The target is a Nudix hydrolase domain-containing protein from a Patescibacteria bacterium.

Target sequence: MHNNFYASGFLYHPPSQQILLQQKVSIDNMSSEWLLFGGVYQEKEDPEELFRNLVLDLLDMEIREVLPVYSYLNENSDEFQYIVYSQLGELRNFSSKNGQTFGWFTFKEVLKLKVTEQTKHDIVVGQRVIEAAMRKSLGEHTFQ

Starting minibinder sequence: MTIEERFAELKKILDALEAKGYDSEELKMMREALDRQSKNKKLSARYFYVFVELVLVFIYDIIYQ

Predicted complex (target, then binder):
Amino acid sequence: MHNNFYASGFLYHPPSQQILLQQKVSIDNMSSEWLLFGGVYQEKEDPEELFRNLVLDLLDMEIREVLPVYSYLNENSDEFQYIVYSQLGELRNFSSKNGQTFGWFTFKEVLKLKVTEQTKHDIVVGQRVIEAAMRKSLGEHTFQ
Amino acid sequence: MTIEERFAELKKILDALEAKGYDSEELKMMREALDRQSKNKKLSARYFYVFVELVLVFIYDIIYQ
């Protein structure tokens, strides 16, 4: 029983309510989509550690806490998907690396970006998770 | 309460909302997500608690909107 695992995520800046995404710039710039930070990992790998390592590799930045969004089995690929995020205290700019560029977007701006439907869905779920966590920290009543 | 019992409770609440005539694209999306999570045999406690909180806030918004 060995499925491949895929982990991906985004960085979140709470004061501005923006997320960081990456875009791989093709030579012709015709089909570049904005993407989560993701990778395939092997059996026995921790998806949160995979995300941490991806951020270190691409952004030269250590992150502390990796927070869950959700996980699911992708019906088309038979891969388990783990969607995560981490928070940053400052809105940093990141230099392009290996043909990748980075951009900060509000959740509303993401709706206008060239993204896959699955990426859009994952970000919408992420937004809901973040909103629920913020409401809990502000003391709003929830069912528990 | 077990994970299975918590998912069953959440499904019953969504059933009750639908029976009262609530019918939105977000409710359909939430039910699909709940169904997927209940079938995920590799669901860890971290992901479980986060997902339960998400559904409870969603239910709260419907009731108190």

All structures and effects below are a model's predictions, plausible but not checked by experiment.

## Mutant 1

Binder V50, in helix 3, rests against the target's P68 and V129. What does V50→A do to the starting design, our first parent?

Result: The mutant is expected to be a weaker binder, and the parent stays. The model cannot place it reliably on the target. Shortening valine may leave a hydrophobic gap that this parent cannot close.

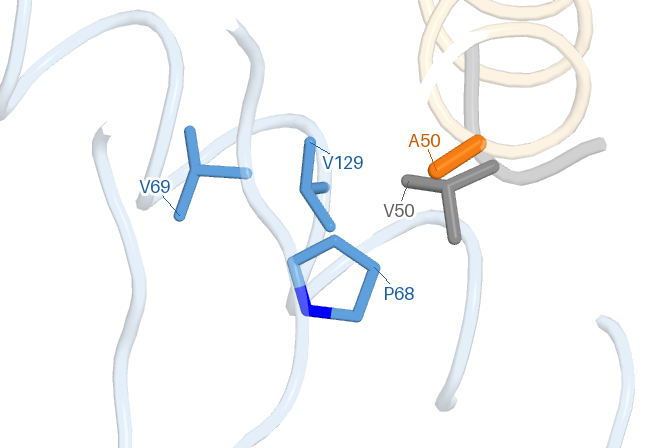
V50→A near target P68, V69 and V129, with the old side chain gray, the new one orange and target residues blue. Throughout, dashed lines are the polar contacts of just the one model drawn; the description keeps to bonds found in a majority of the models.

## Mutant 2

Binder I13, in helix 1, has no lasting contact with the target. Does I13→R matter?

Result: A stronger binder is expected, and it becomes the parent. R13 also stays off the target, but binder R36 gains a hydrogen bond to target Q118, while binder D61 comes near the like-charged target E131. Any benefit is probably indirect.

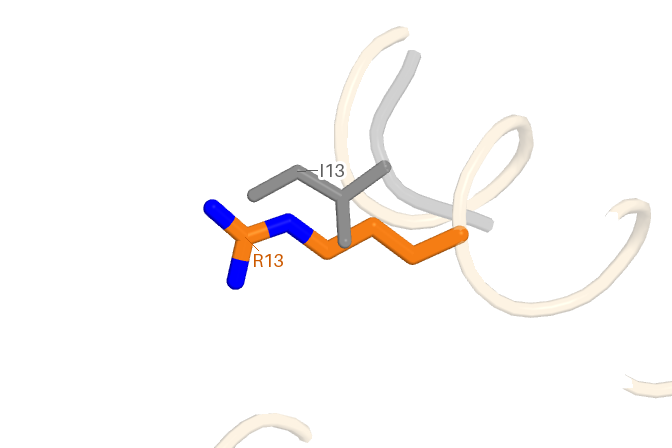
I13→R, with no target residue close enough to draw.

## Mutant 3

Binder M29, in helix 2, lies against the target's H121 and V124. How does M29→I fare?

Result: This is expected to be a much stronger binder and is the new parent. I29 keeps the same partners. Binder M30 gains contact with target V124, and binder E25 forms a salt bridge with target K120 despite nearing E117. Binder L54 loses target V125. The shorter, stiffer isoleucine may seat helix 2 better against the target helix.

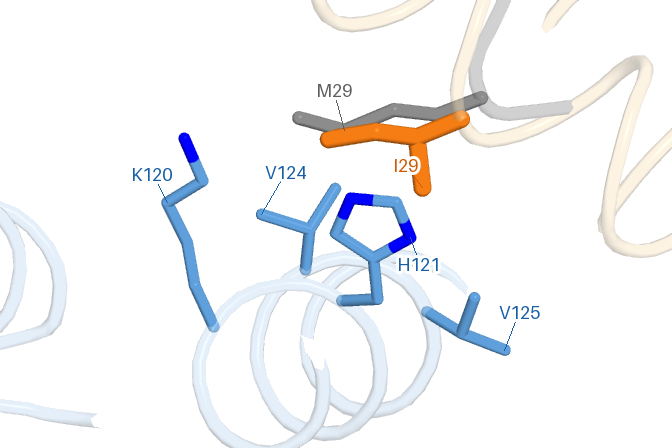
M29→I beside target K120, H121, V124 and V125.

## Mutant 4

Binder R6, in helix 1, is off the interface. In helix 2, E32 grazes target H121 and Q37 lies against target Y70. What follows from R6→W, E32→A and Q37→K together?

Result: The mutant is expected to bind much more weakly, so the parent is kept. With no dependable model of the complex, the loss cannot be traced to any one substitution.

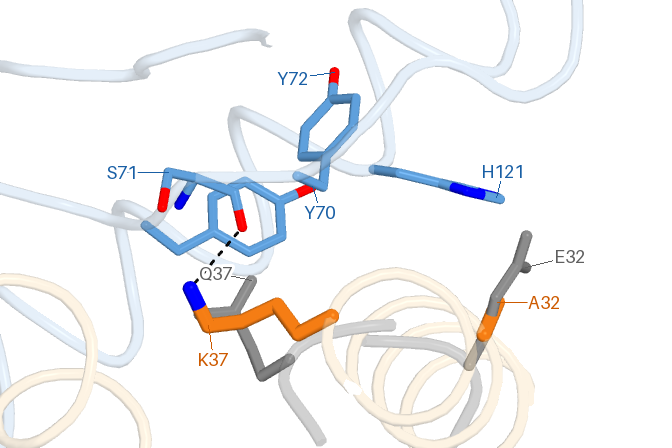
Q37→K and E32→A with target Y70, S71, Y72 and H121.

## Mutant 5

Two helix 3 residues change along with the noncontacting R6. Binder Y47 sits against target P68, Y70, S71 and Y82, and binder D61 forms salt bridges with target R128 and R135, close to E131. What do R6→N, Y47→F and D61→F do?

Result: A much weaker binder is expected, and the parent is unchanged. N6 stays off the target and F47 keeps the tyrosine's partners. F61 leans on R135 but cannot form salt bridges. Binder M30 loses target V124 and V125, and binder V57 loses R135. The missing charge at 61 is a plausible cause, though it is not tested alone.

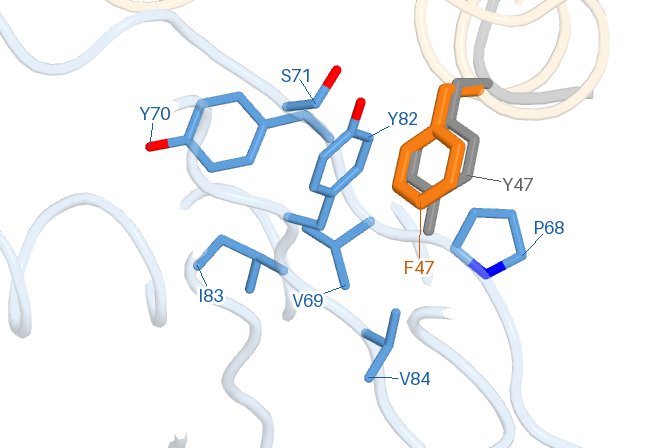
Y47→F among target P68, Y70, S71, Y82 and their neighbors.

## Mutant 6

Binder Y47 spans the target's strand residues P68, Y70, S71 and Y82. What happens with Y47→T alone?

Result: The parent stays, as the mutant is expected to be a far weaker binder. T47 only brushes P68 and S71. Binder R46 loses its hydrogen bond to the backbone of target V66, and binder V50 loses P68, although binder E53 gains target A132. In this parent, threonine seems too small to replace the ring.

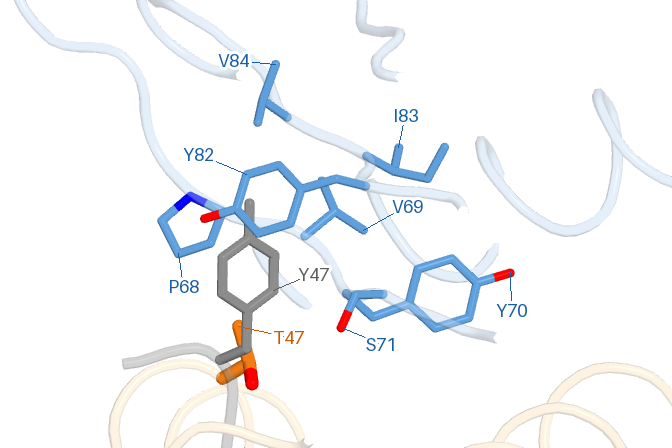
Y47→T facing target P68, Y70, S71 and Y82.

## Mutant 7

Binder V50 still touches target P68 and V129. How does V50→A behave now that the parent carries R13 and I29?

Result: The expectation is a much weaker binder, which is not kept. A50 hardly reaches either partner, consistent with a gap left when only this side chain shrinks.

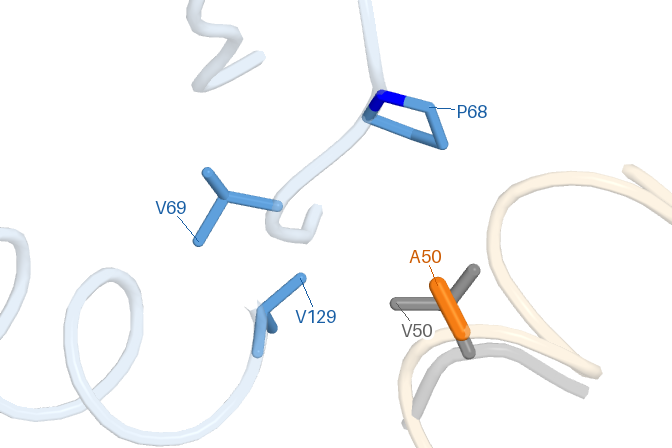
V50→A opposite target P68, V69 and V129.

## Mutant 8

Along binder helix 3, V50 contacts target P68 and V129, E53 grazes target A132 and F143, and L54 rests on target R128 and V129. What comes of combining V50→A, E53→N and L54→G?

Result: The combination is expected to be a stronger binder, and all three substitutions pass into the parent. A50 contacts P68, N53 skims A132, and G54 lies lightly against R128, V129 and A132. Binder Y47 gains target V84 and binder F51 gains target V125, while binder M30 loses target V124.

Since V50→A alone is unfavorable, its partners evidently change the context. Trimming this face together may let the helix settle closer and bring its aromatic residues further in.

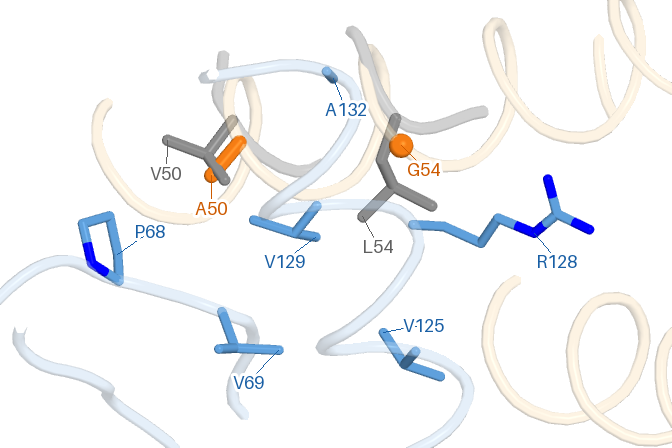
L54→G and V50→A near target P68, V125, R128, V129 and A132.

## Mutant 9

Binder Y47 now reaches target V84 as well as P68, Y70, S71 and Y82. What does Y47→T do in this parent?

Result: It is expected to make a much weaker binder, and Y47 is retained. T47 holds only Y82, suggesting that the ring's broad coverage matters here too.

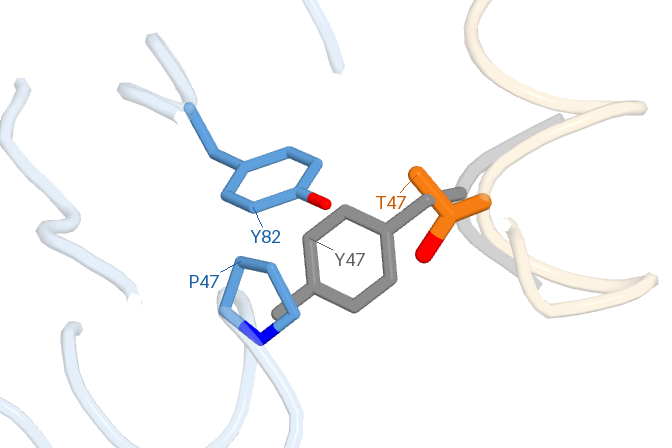
Y47→T with target P47 and Y82, the old binder laid onto the new pose.

## Mutant 10

Binder Q37, in helix 2, lies against target Y70. What is the effect of Q37→F?

Result: Predicted binding is about the same, and the parent stays. F37 contacts both Y70 and S71, but binder N40 loses its hydrogen bond to the S71 backbone. The gain and loss may cancel.

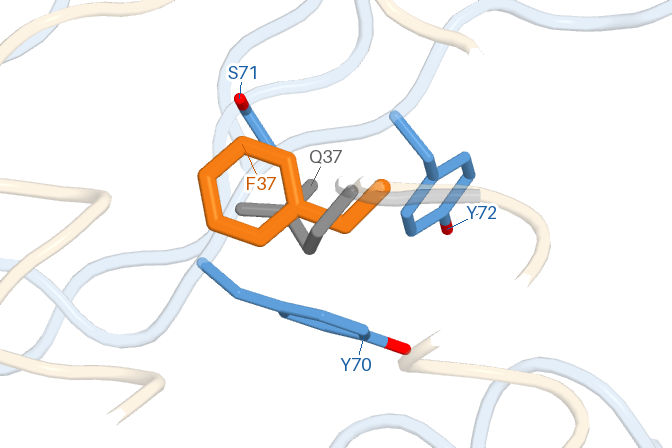
Q37→F beside target Y70, S71 and Y72.

## Mutant 11

Binder R6 in helix 1 and D23 in a loop make no regular target contact, whereas Y47 covers target P68, Y70, S71, Y82 and V84. How do R6→I, D23→N and Y47→T fare together?

Result: The mutant is expected to bind about as well as the parent, which remains in place. T47 contacts P68 and Y70, while I6 and N23 stay off the target. The contacts do not explain why threonine is tolerated here, but the need for a ring evidently depends on context.

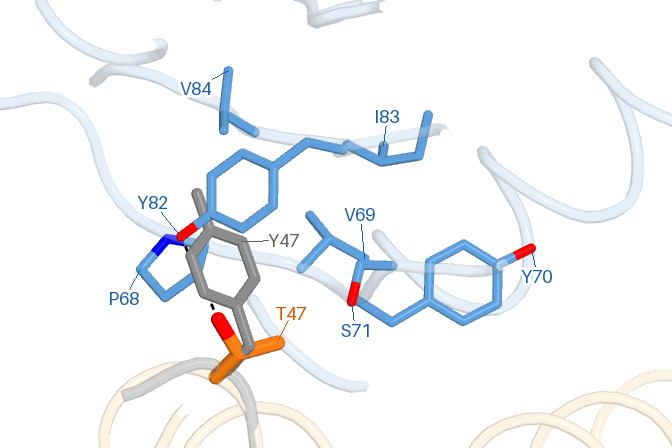
Y47→T with target P68, Y70, S71, Y82 and V84.

## Mutant 12

Binder M30, in helix 2, touches target V125 and R128. In helix 3, A50 touches target P68 and N53 grazes target A132. What do M30→I, A50→V and N53→S do?

Result: Little change in binding is expected, and none is carried forward. V50 regains V129, but binder Y47 loses target V84. I30 only skims target V124, V125 and R128, and S53 skims A132 and F143. Contacts seem to be traded, with either valine or alanine workable at 50 when 54 is glycine.

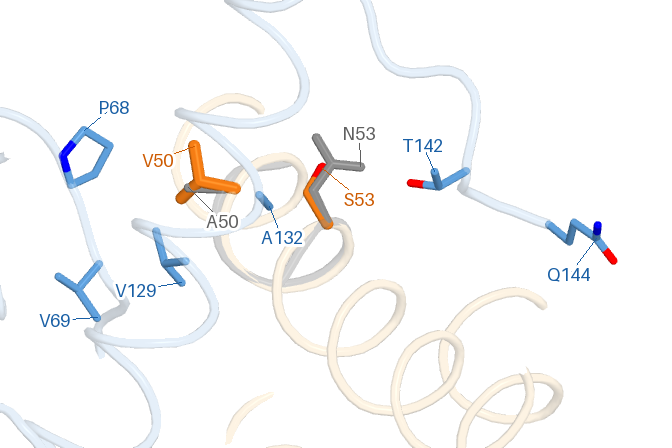
A50→V and N53→S near target P68, V129 and A132.

## Mutant 13

Binder V57, in helix 3, rests against target A132 and R135. What does V57→G change?

Result: The mutant is expected to be neither a stronger nor a weaker binder, so V57 stays. G57 has only faint contact with target R128 and R135. The valine's packing apparently contributes little in this parent.

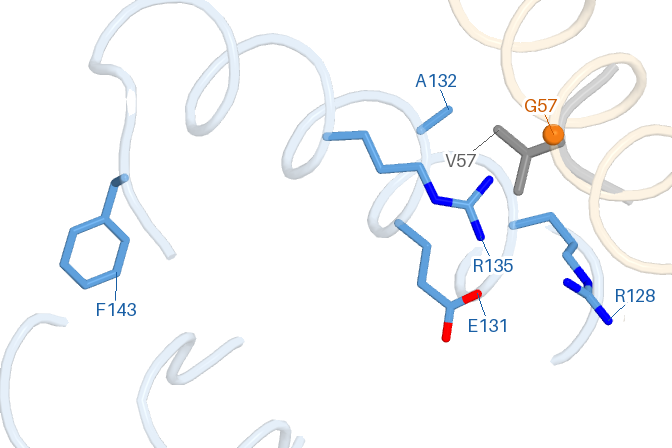
V57→G near target R128, E131, A132, R135 and F143.

## Mutant 14

Binder M1, at the amino terminus, does not engage the target. Does M1→P make a difference?

Result: Expected binding is essentially unchanged, as is the parent. P1 makes no contact either, and a proline before the helix probably disturbs little.

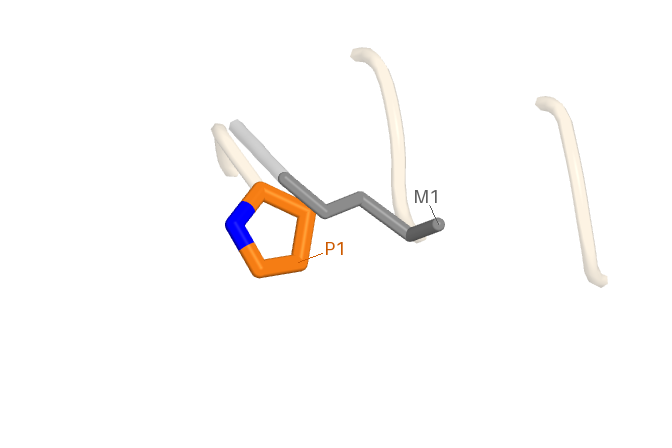
M1→P, with no target residue within drawing range.

## Mutant 15

In binder helix 2, I29 contacts target H121 and V124, and Q37 contacts target Y70. In helix 3, A50 meets target P68. What follows from I29→N, Q37→V and A50→L?

Result: A far weaker binder is expected, and the parent stands. The model finds no convincing placement. Asparagine may suit the V124 surface poorly, and leucine may crowd the space by P68, but the effects cannot be separated.

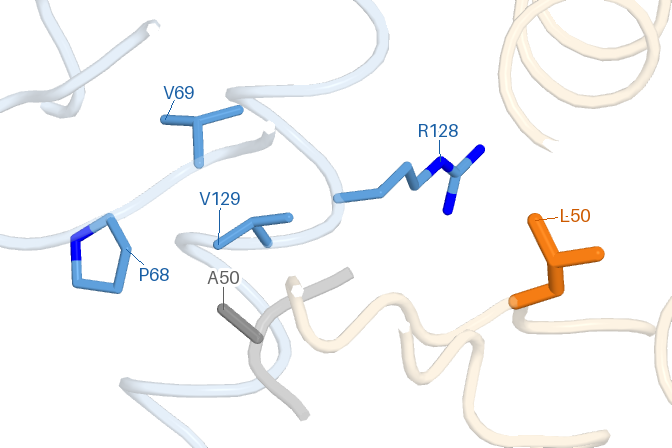
A50→L near target P68, V69, R128 and V129, the mutant laid onto the parent's pose.

## Mutant 16

Binder K42, in a loop, forms a salt bridge with target E43 and touches F80. In helix 3, R46 pairs with target E48, hydrogen bonds to the V66 backbone and touches P68, while Y60 grazes target R135 and F143. What do K42→H, R46→P and Y60→K do?

Result: Binding is expected to stay about level, and the parent is kept. H42 retains F80, P46 just brushes P68, and K60 is off the target. The salt bridges and hydrogen bond disappear without an evident net cost, perhaps because they lie at the interface's edge, where water competes for them.

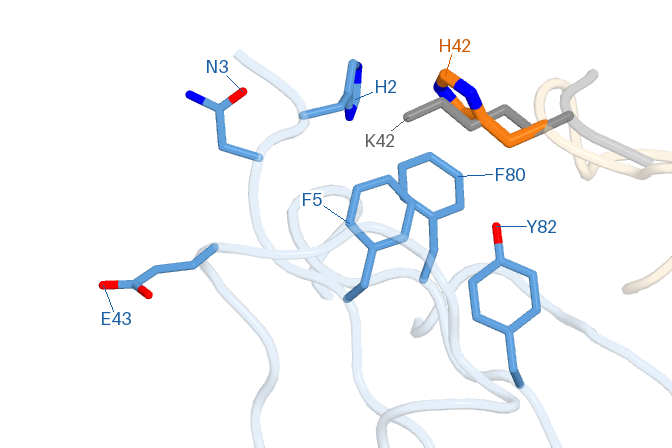
K42→H near target F5, E43, F80 and Y82.

## What the target favors

The best design is mutant 8, which carries I13→R, M29→I, V50→A, E53→N and L54→G. It is expected to be a much stronger binder than the starting design, and its interface is modelled with confidence.

Final sequence: MTIEERFAELKKRLDALEAKGYDSEELKIMREALDRQSKNKKLSARYFYAFVNGVLVFIYDIIYQ

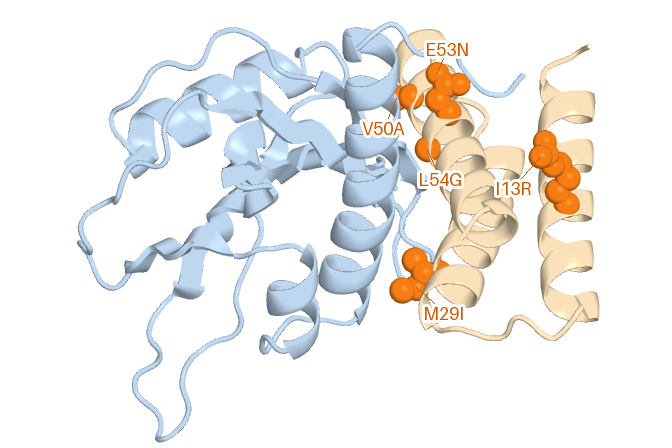
The final complex, with the target pale blue, the binder pale orange and side chains that differ from the start as orange spheres.

The predictions favor a binder that covers both the target's strand surface around P68, Y70 and Y82 and its helix from H121 to R135. On the strands, they favor an aromatic ring at binder position 47, where threonine is tolerated only in one combination. On the helix, they favor a compact hydrophobic residue at 29 against H121 and V124, with isoleucine the clearest single gain. An acid at 61, facing target R128 and R135, looks worth keeping, although that evidence comes from a combined mutant.

Binder positions 50, 53 and 54 are best treated as a unit. Small residues there are favored together, with F51 reaching target Y70 and V125. Arginine at 13 helps without touching the target, while positions 1, 37, 42, 46, 57 and 60 each accept a change with little predicted effect.

The predictions argue against shrinking 47 alone, or shrinking 50 while E53 and L54 remain. Less certainly, they also discourage a polar residue at 29, a bulky one at 50 and loss of the charge at 61.